# Fitting a helical minibinder to a metal-dependent hydrolase

How can a small protein cover a greasy surface while accommodating the charges around it? This site, on a metal-dependent hydrolase from Acetobacteraceae, is mostly helical and mixes leucines, isoleucines and aromatic rings with arginine, lysine and aspartate. Burying nonpolar side chains is generally favorable, but burying a polar group without a partner carries a cost.

Target sequence, possibly one domain of the protein: MFVQERSTLRIQKLLELWYFARAQDVFRHRLSALLPTTLWVRRSPALKLQVMQTQWGNCSPGGTITLNPHLVKAPRDCIDYVILHELCHLKEHNHGPAFWLLLERVMPDWERHKARLDDMAELILQK

Starting binder, 92 residues: SEEQAIRSRLDRLQDAVDDGDERGAERIVDRAMRRAGNRRDSEFQELTLIALLHFFRFHAELFRRRGNRRFARLLRRLFRRAERFVRRRRRR

Computed backbone of the complex, before any changes:
């Protein structure tokens, strides 16, 4: 089907803005829901959204969590996995054994959700 | 605003998809098509349908990869209904 070039660009921009706004709402809601399960987090961390080519999220040394808005396209369990992964970095900066034990404590099935997210990554991040 | 109205429609559709609410997703599409028919000269209504087309194409593939082929087929059917409607409007 034929879509005019200006309509295609306008749609891409509209969807980009919609995904960004929805990501803000969803990620704040999920963060709030997950924080009580993390006993090491004393204050809600600052949350930023940033489009990233190869990452779902990161945690700065200062404790700011940045999430890729395209993550909102993933199933909720996958979104929760990424958020919990970054919350673990507030206590364990490296992916050593202590980090994985912490993650397993709050999400015992995290490997399943990581695998599902990895399987969908090309589709979700491709734009 | 027009953008906000489209955003609200997409939010409701996303919620229906997340909940597995097949009838809710169909009602949202039917309502969007009815509104576009009643305001045939409205570029906003056509833009709304085109945004839904992009949503359906992406999410049909996403659900196919998740193993929910029934819901993926529903989304593809809704995509085709909306696509045919948009094509007919553009032939005038």
């Amino acid at each position: 089907m034929f879509v005019q070039e200006r309509s295609t660009l306008r749609i891409q921009k509209l969807l980009e803005l919609w995904y960004f706004a929805r990501a803000q709402d969803v990620f704040r809601h999920r963060l709030s829901a997950l924080l009580p399960t993390t006993l090491w987090v004393r204050r809600s961390p600052a949350l930023k959204l940033q489009v990233m080519q190869t990452q779902w999220g990161n945690c700065s040394p200062g404790g700011t969590i940045t999430l890729n808005p395209h993550l909102v396209k993933a199933p909720r369990d996958c979104i929760d996995y990424v958020i919990l992964h970054e919350l673990c970095h507030l206590k364990e900066h490296n992916h050593g054994p202590a980090f994985w034990l912490l993650l397993e404590r709050v999400m015992p099935d995290w490997e399943r959700h990581k695998a599902r997210l990895d399987d969908m990554a090309e589709l979700i991040l491709q734009k | 605003s027009e953008e906000q109205a489209i955003r609200s429609r997409l939010d409701r559709l996303q919620d229906a998809v997340d909940d597995g609410d097949e009838r809710g997703a169909e009602r949202i599409v039917d309502r969007a098509m009815r509104r576009a028919g009643n305001r045939r000269d409205s570029e906003f209504q056509e833009l709304t349908l085109i945004a839904l087309l992009h949503f359906f194409r992406f999410h049909a593939e996403l659900f196919r990869r998740r193993g929910n082929r029934r819901f993926a087929r529903l989304l593809r059917r809704l995509f085709r209904r909306a696509e045919r409607f948009v094509r007919r409007r553009r032939r005038r």

All structures and outcomes here come from computation, not from laboratory measurement. Each mutant is made from the best design so far, called the template, and compared with it. Mutations always refer to the binder.

## 1. D11E

What happens when D11E lengthens an acidic side chain on binder helix 1?

Result: The mutant is predicted to bind worse. In the template, Asp11 hydrogen-bonds to target Trp18 and forms a salt bridge with target Arg22. Glutamate keeps the charge, but its extra methylene may carry the carboxylate out of position. The mutant cannot be placed reliably on the target, so its contacts are unknown.

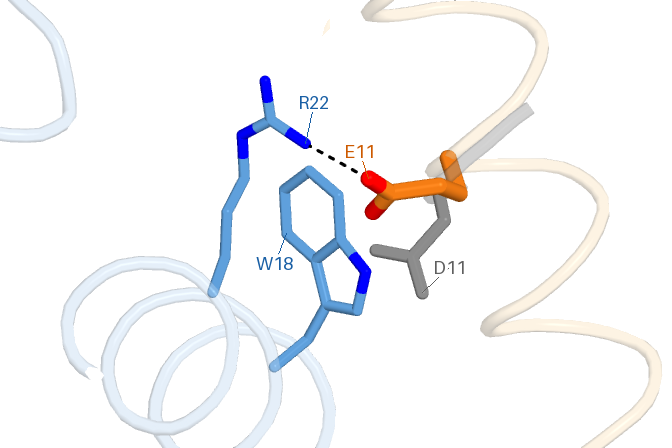
D11E beside target Trp18 and Arg22, with the old side chain in gray, the new one in orange and target residues in blue. The close-ups each come from a single predicted structure, whose polar contacts are dashed; the discussion ignores those that don't recur across predictions.

## 2. H54R

How does H54R, exchanging a ring for a long cation on helix 3, affect the interface?

Result: The calculation has no clear preference, and the template stays. Binder His54 rests against target Ile11 and Leu15, whereas arginine keeps only Leu15. Its hydrocarbon stem may partly substitute for the ring.

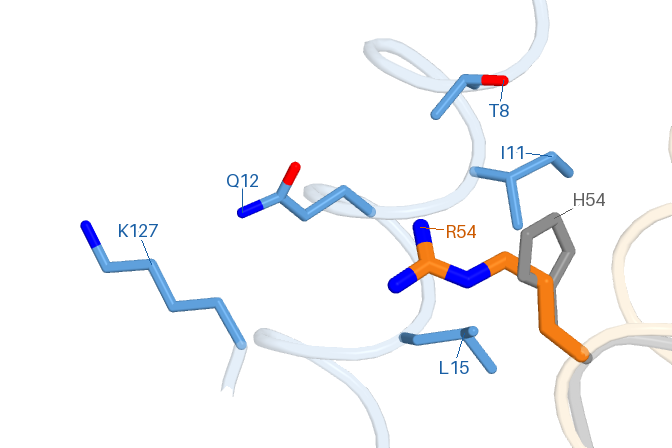
H54R with target Thr8, Ile11, Gln12 and Leu15.

## 3. R65S

What follows when R65S shortens a side chain late in helix 3?

Result: Predicted binding is about the same, so arginine remains. Binder Arg65 lies against target Leu123, while serine only grazes that residue and target Met120. This packing seems to contribute little here.

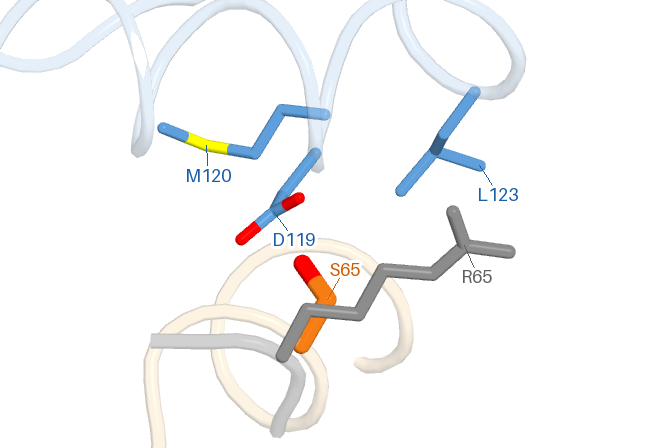
R65S near target Asp119, Met120 and Leu123.

## 4. R87Q

What does removing a positive charge from helix 4 with R87Q do?

Result: The mutant performs much like the template in silico and is set aside. Neither side chain maintains contact with the target, consistent with a position outside the interface.

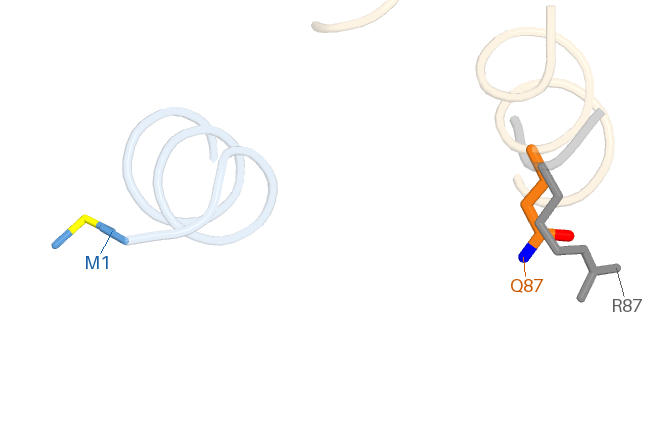
R87Q with target Met1.

## 5. E2K, A51I and E83K

How do the charge reversals E2K and E83K fare alongside the bulkier A51I?

Result: The modelled interface is about as good as before, and none is retained. On helix 3, Ala51 only brushes the target, while isoleucine packs against target Ile11, Leu14 and Leu15. Binder Lys2 loses glutamate's faint contact with target Arg10, and position 83 stays unengaged. The added packing brings no net gain, although opposing effects could be hidden in the combination.

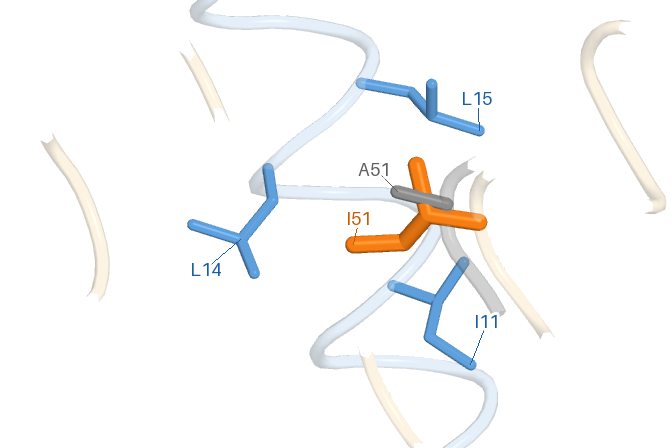
A51I beside target Ile11, Leu14 and Leu15.

## 6. D11A

What if D11A trims the aspartate on helix 1 to a methyl group?

Result: The calculation disfavors it. Alanine can supply neither the hydrogen bond to target Trp18 nor the salt bridge to target Arg22, and no dependable bound arrangement emerges. Together with D11E, this suggests that both the carboxylate and its reach matter.

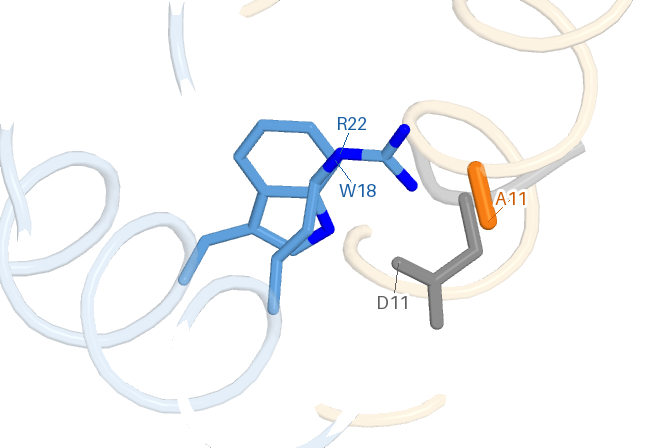
D11A with target Trp18 and Arg22.

## 7. L10M, H54W and E61W

How does the complex respond to L10M on helix 1 with H54W and E61W on helix 3?

Result: The mutant underperforms by a wide margin in silico. In the template, Leu10 meets target Trp18, His54 meets target Ile11 and Leu15, and Glu61 meets target Leu123. The mutant's placement is uncertain. Bulky indoles might crowd the interface, or flexible methionine might support Trp18 less well, but their effects cannot be separated.

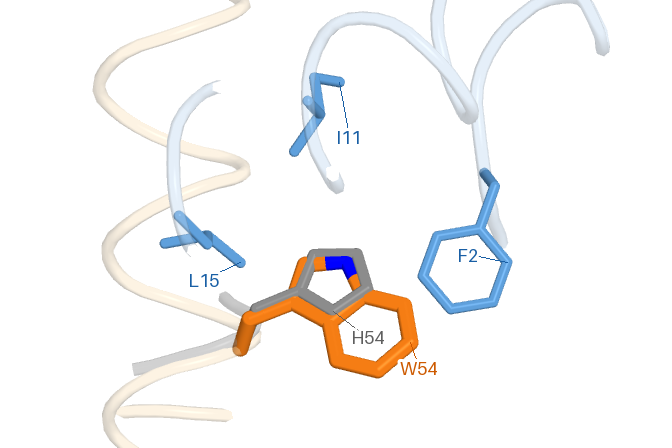
H54W near target Phe2, Ile11 and Leu15.

## 8. L62W, R87V and R90N

What comes of combining L62W on helix 3 with R87V and R90N on helix 4?

Result: These mutations are predicted to destabilize the complex greatly. Binder Leu62 sits against target Met120 and Leu123, Arg87 has no lasting contact, and Arg90 just reaches target Gln4. Tryptophan may be too large for leucine's space, but the mutant yields no trustworthy structure of the complex, and the helix 4 changes could also contribute.

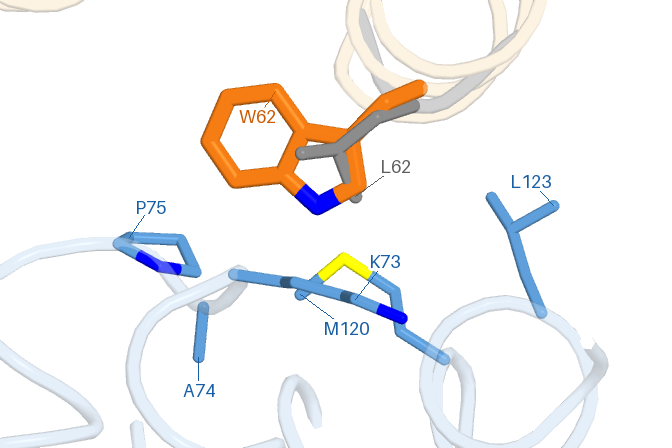
L62W among target Lys73, Pro75, Met120 and Leu123.

## 9. E3R, L10M and R90A

What is the effect of E3R, L10M and R90A together?

Result: Predicted binding is far worse, with no reliable placement of the binder. In the template, Glu3 is unengaged and Arg90 marginal, leaving Leu10, against target Trp18, as the only substantial contact altered. L10M also appears in mutant 7, which casts suspicion on it. However, it is never tested alone, and mutant 8 also loses Arg90.

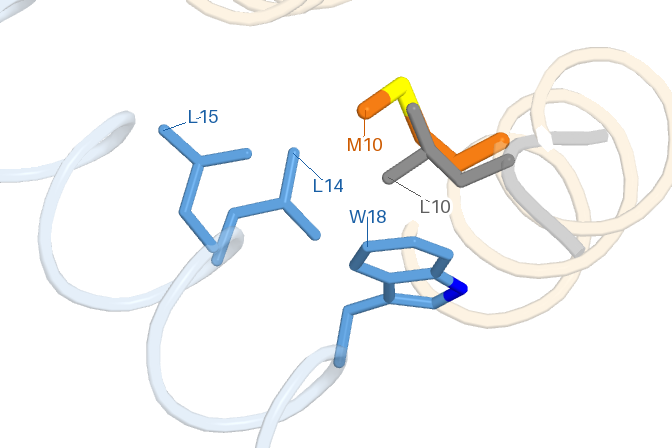
L10M beside target Leu14, Leu15 and Trp18.

## 10. F58E

What happens when F58E puts an acid in place of an aromatic ring on helix 3?

Result: The designs come out roughly level in the calculation, and phenylalanine stays. Binder Phe58 contacts target Lys73, Leu123 and Ile124. Glutamate keeps Lys73, adds a salt bridge to it and hydrogen-bonds to target Tyr19. Meanwhile, binder Leu62 gains target Ile124, and binder Arg65 loses target Leu123. Polar pairing plausibly offsets the lost nonpolar burial.

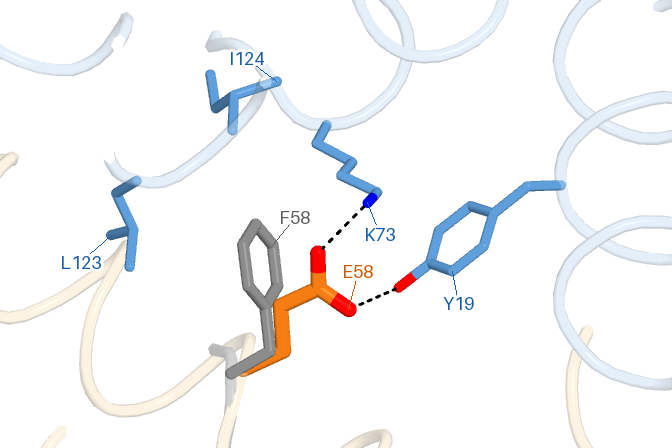
F58E with target Tyr19, Lys73, Leu123 and Ile124.

## 11. R7H

How does R7H, placing a compact ring on helix 1, fare?

Result: The modelled interface improves, and R7H enters the template. Binder Arg7 lies against target Trp18 and hydrogen-bonds to it through the binder backbone. Histidine instead bonds to the backbone of target Leu14 and packs against Leu14, Leu17 and Trp18. Its ring probably suits this patch by covering nonpolar surface while offering a polar nitrogen.

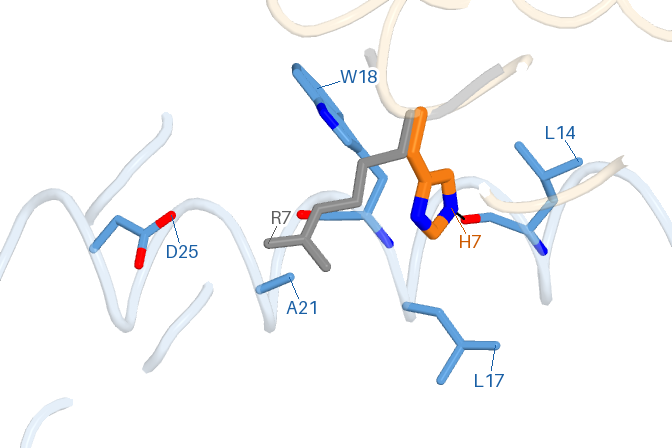
R7H beside target Leu14, Leu17 and Trp18.

## 12. F71A

What does F71A, removing a ring from helix 4, do to the complex?

Result: It is predicted to stabilize the complex and joins R7H in the template. Neither residue at position 71 steadily touches the target. Elsewhere, binder Phe58 loses target Ile124, binder Leu62 loses target Met120, and binder Arg65 loses a hydrogen bond to the backbone of target Asp119. These contacts do not explain the gain.

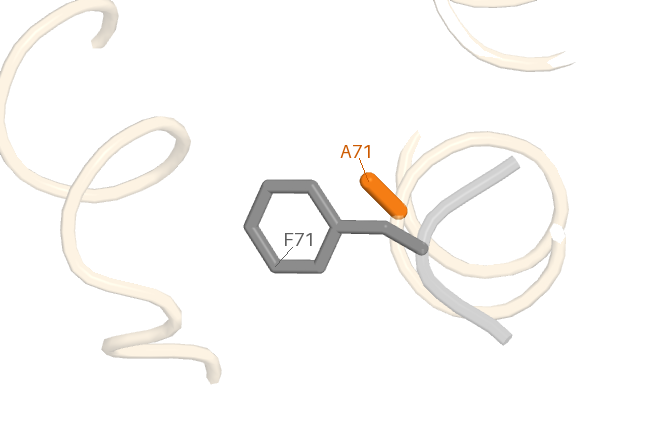
F71A, with no target residue near enough to draw.

## 13. I6V, E46Y and R84A

How does a mutant carrying I6V, E46Y and R84A compare?

Result: It underperforms in silico and is dropped. On helix 1, both Ile6 and its valine replacement contact target Leu14, while positions 46 and 84 remain off the interface. Valine may cover Leu14 less fully, but the contacts reveal no clear cause.

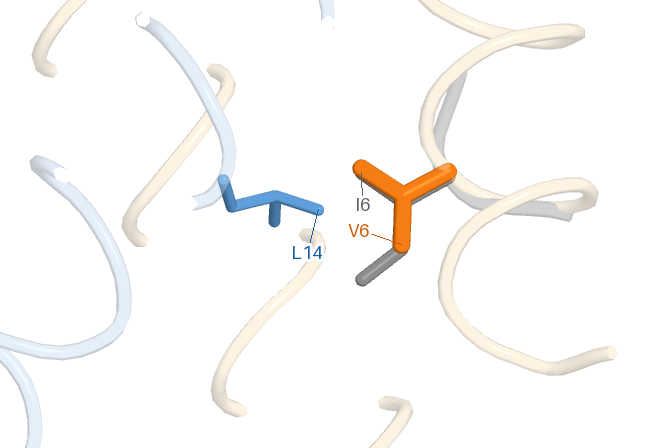
I6V next to target Leu14.

## 14. A51T, H54Y and R84A

What follows from A51T and H54Y on helix 3, together with R84A on helix 4?

Result: The calculation favors this mutant, and all three mutations enter the template. Thr51 settles against target Leu15, which alanine only skims. Tyr54 contacts target Ile11, whereas the template's histidine reaches target Val3, Ile11 and Leu15. Position 84 remains unengaged.

Farther along helix 3, Arg65 regains its hydrogen bond to the backbone of target Asp119. Binder Arg66 bonds to the backbone of target Lys73 and Ala74, and its charge no longer lies close to that of target Arg116. A small shift of the helix may relieve repulsion, though no single mutation can be credited.

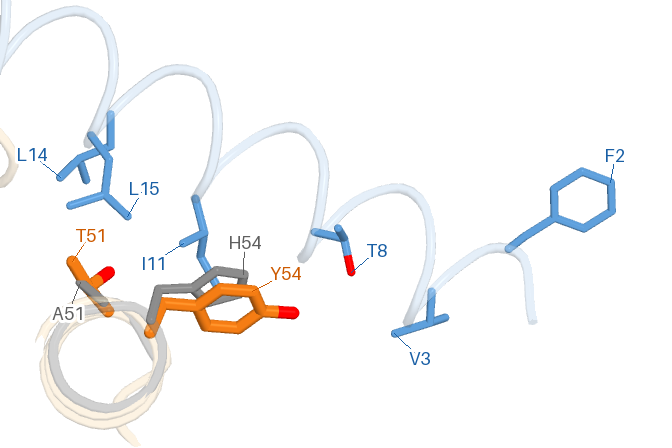
H54Y and A51T with target Val3, Ile11, Leu14 and Leu15.

## 15. E2D

What if E2D shortens the acid at the start of helix 1?

Result: Computed binding hardly changes, and glutamate stays. Binder Glu2 only grazes target Arg10, and aspartate has no persistent contact, so there seems little to lose.

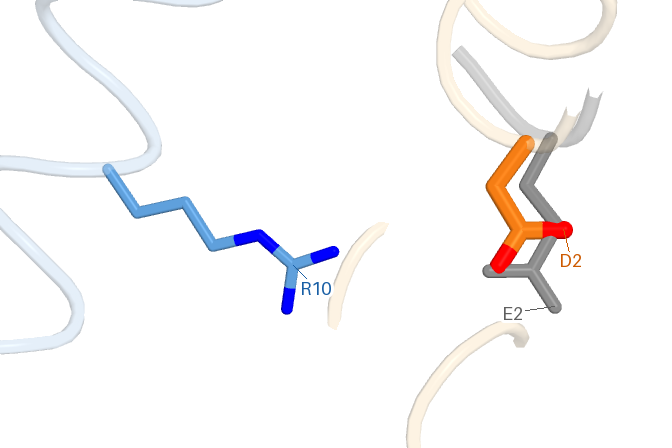
E2D near target Arg10.

## 16. G37A

How does adding a methyl group to helix 2 with G37A affect the design?

Result: The mutation is essentially neutral in silico and is not kept. Neither residue engages the target. A salt bridge appears between binder Glu2 and target Arg10, without evident benefit.

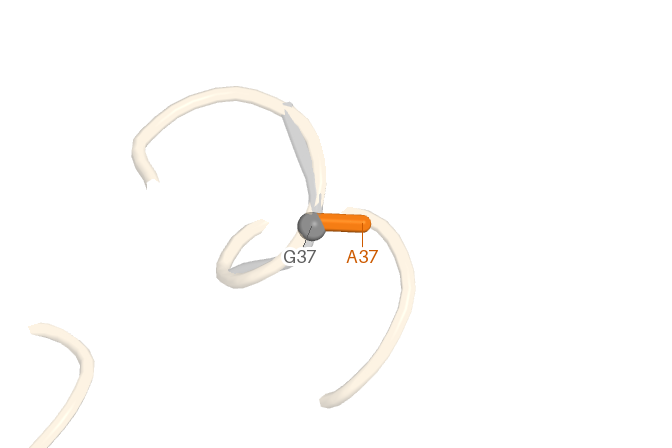
G37A, with no target residue within drawing range.

## 17. F63S

What does F63S, a switch from aromatic to small and polar on helix 3, bring?

Result: The mutant is predicted to bind about equally well, leaving the template unchanged. Unlike neighboring binder Leu62, position 63 holds no regular target contact with either side chain, which may explain its tolerance.

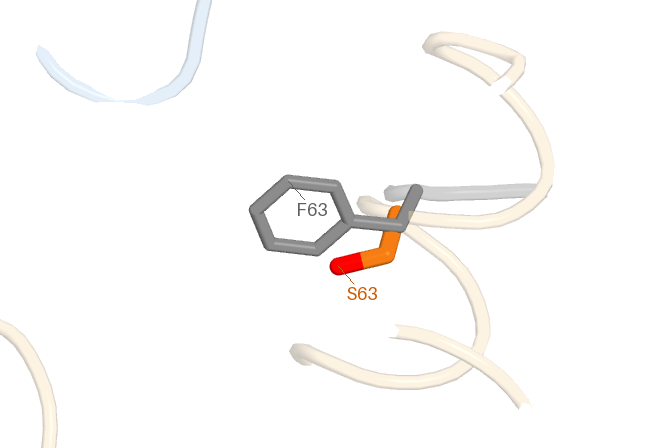
F63S, with no target residue close enough to show.

## What this target wants from a binder

The best design carries R7H, A51T, H54Y, F71A and R84A. It is predicted to bind far better than the starting design, and its interface is modelled with confidence.

Final sequence: SEEQAIHSRLDRLQDAVDDGDERGAERIVDRAMRRAGNRRDSEFQELTLITLLYFFRFHAELFRRRGNRRAARLLRRLFRRAEAFVRRRRRR

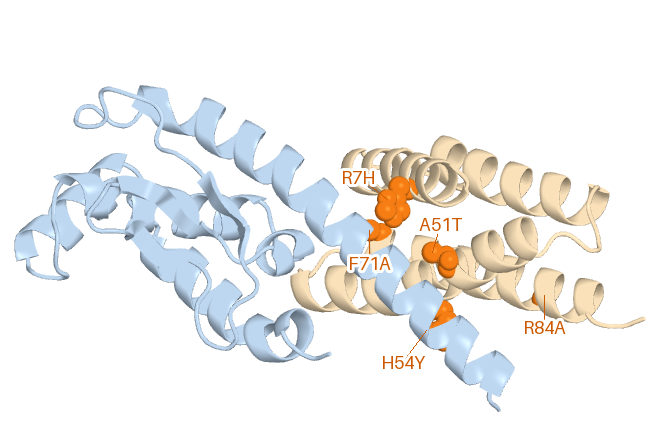
The final complex, with the target in pale blue, the binder in pale orange and side chains that differ from the start as orange spheres.

On binder helix 1, the predictions favor close packing beside well-placed acids. Ile6, His7 and Leu10 cover the patch formed by target Leu14, Leu17 and Trp18, with histidine preferred to arginine. Binder Asp11 links target Trp18 and Arg22 and is preferred to both glutamate and alanine. Binder Gln14 rests on the same pair, and Asp15 and Asp18 form salt bridges to target Arg22, although these positions are untested.

On helix 3, the favored design sets Leu47, Ile50, Thr51 and Tyr54 against the nonpolar stretch around target Ile11 and Leu15. Binder Phe55 and His59 meet target Trp18 and Tyr19, binder Phe58 and Leu62 cover target Lys73 and Leu123, and binder Arg65 and Arg66 hydrogen-bond to the target backbone. In the starting design, glutamate at 58 or serine at 65 is tolerated.

The predictions argue for keeping Asp11 and, less certainly because the mutations come in groups, for avoiding valine at 6, methionine at 10 and tryptophan at 54, 61 or 62. They favor side chains of modest bulk at these packed positions, with polar groups placed where the target offers a partner.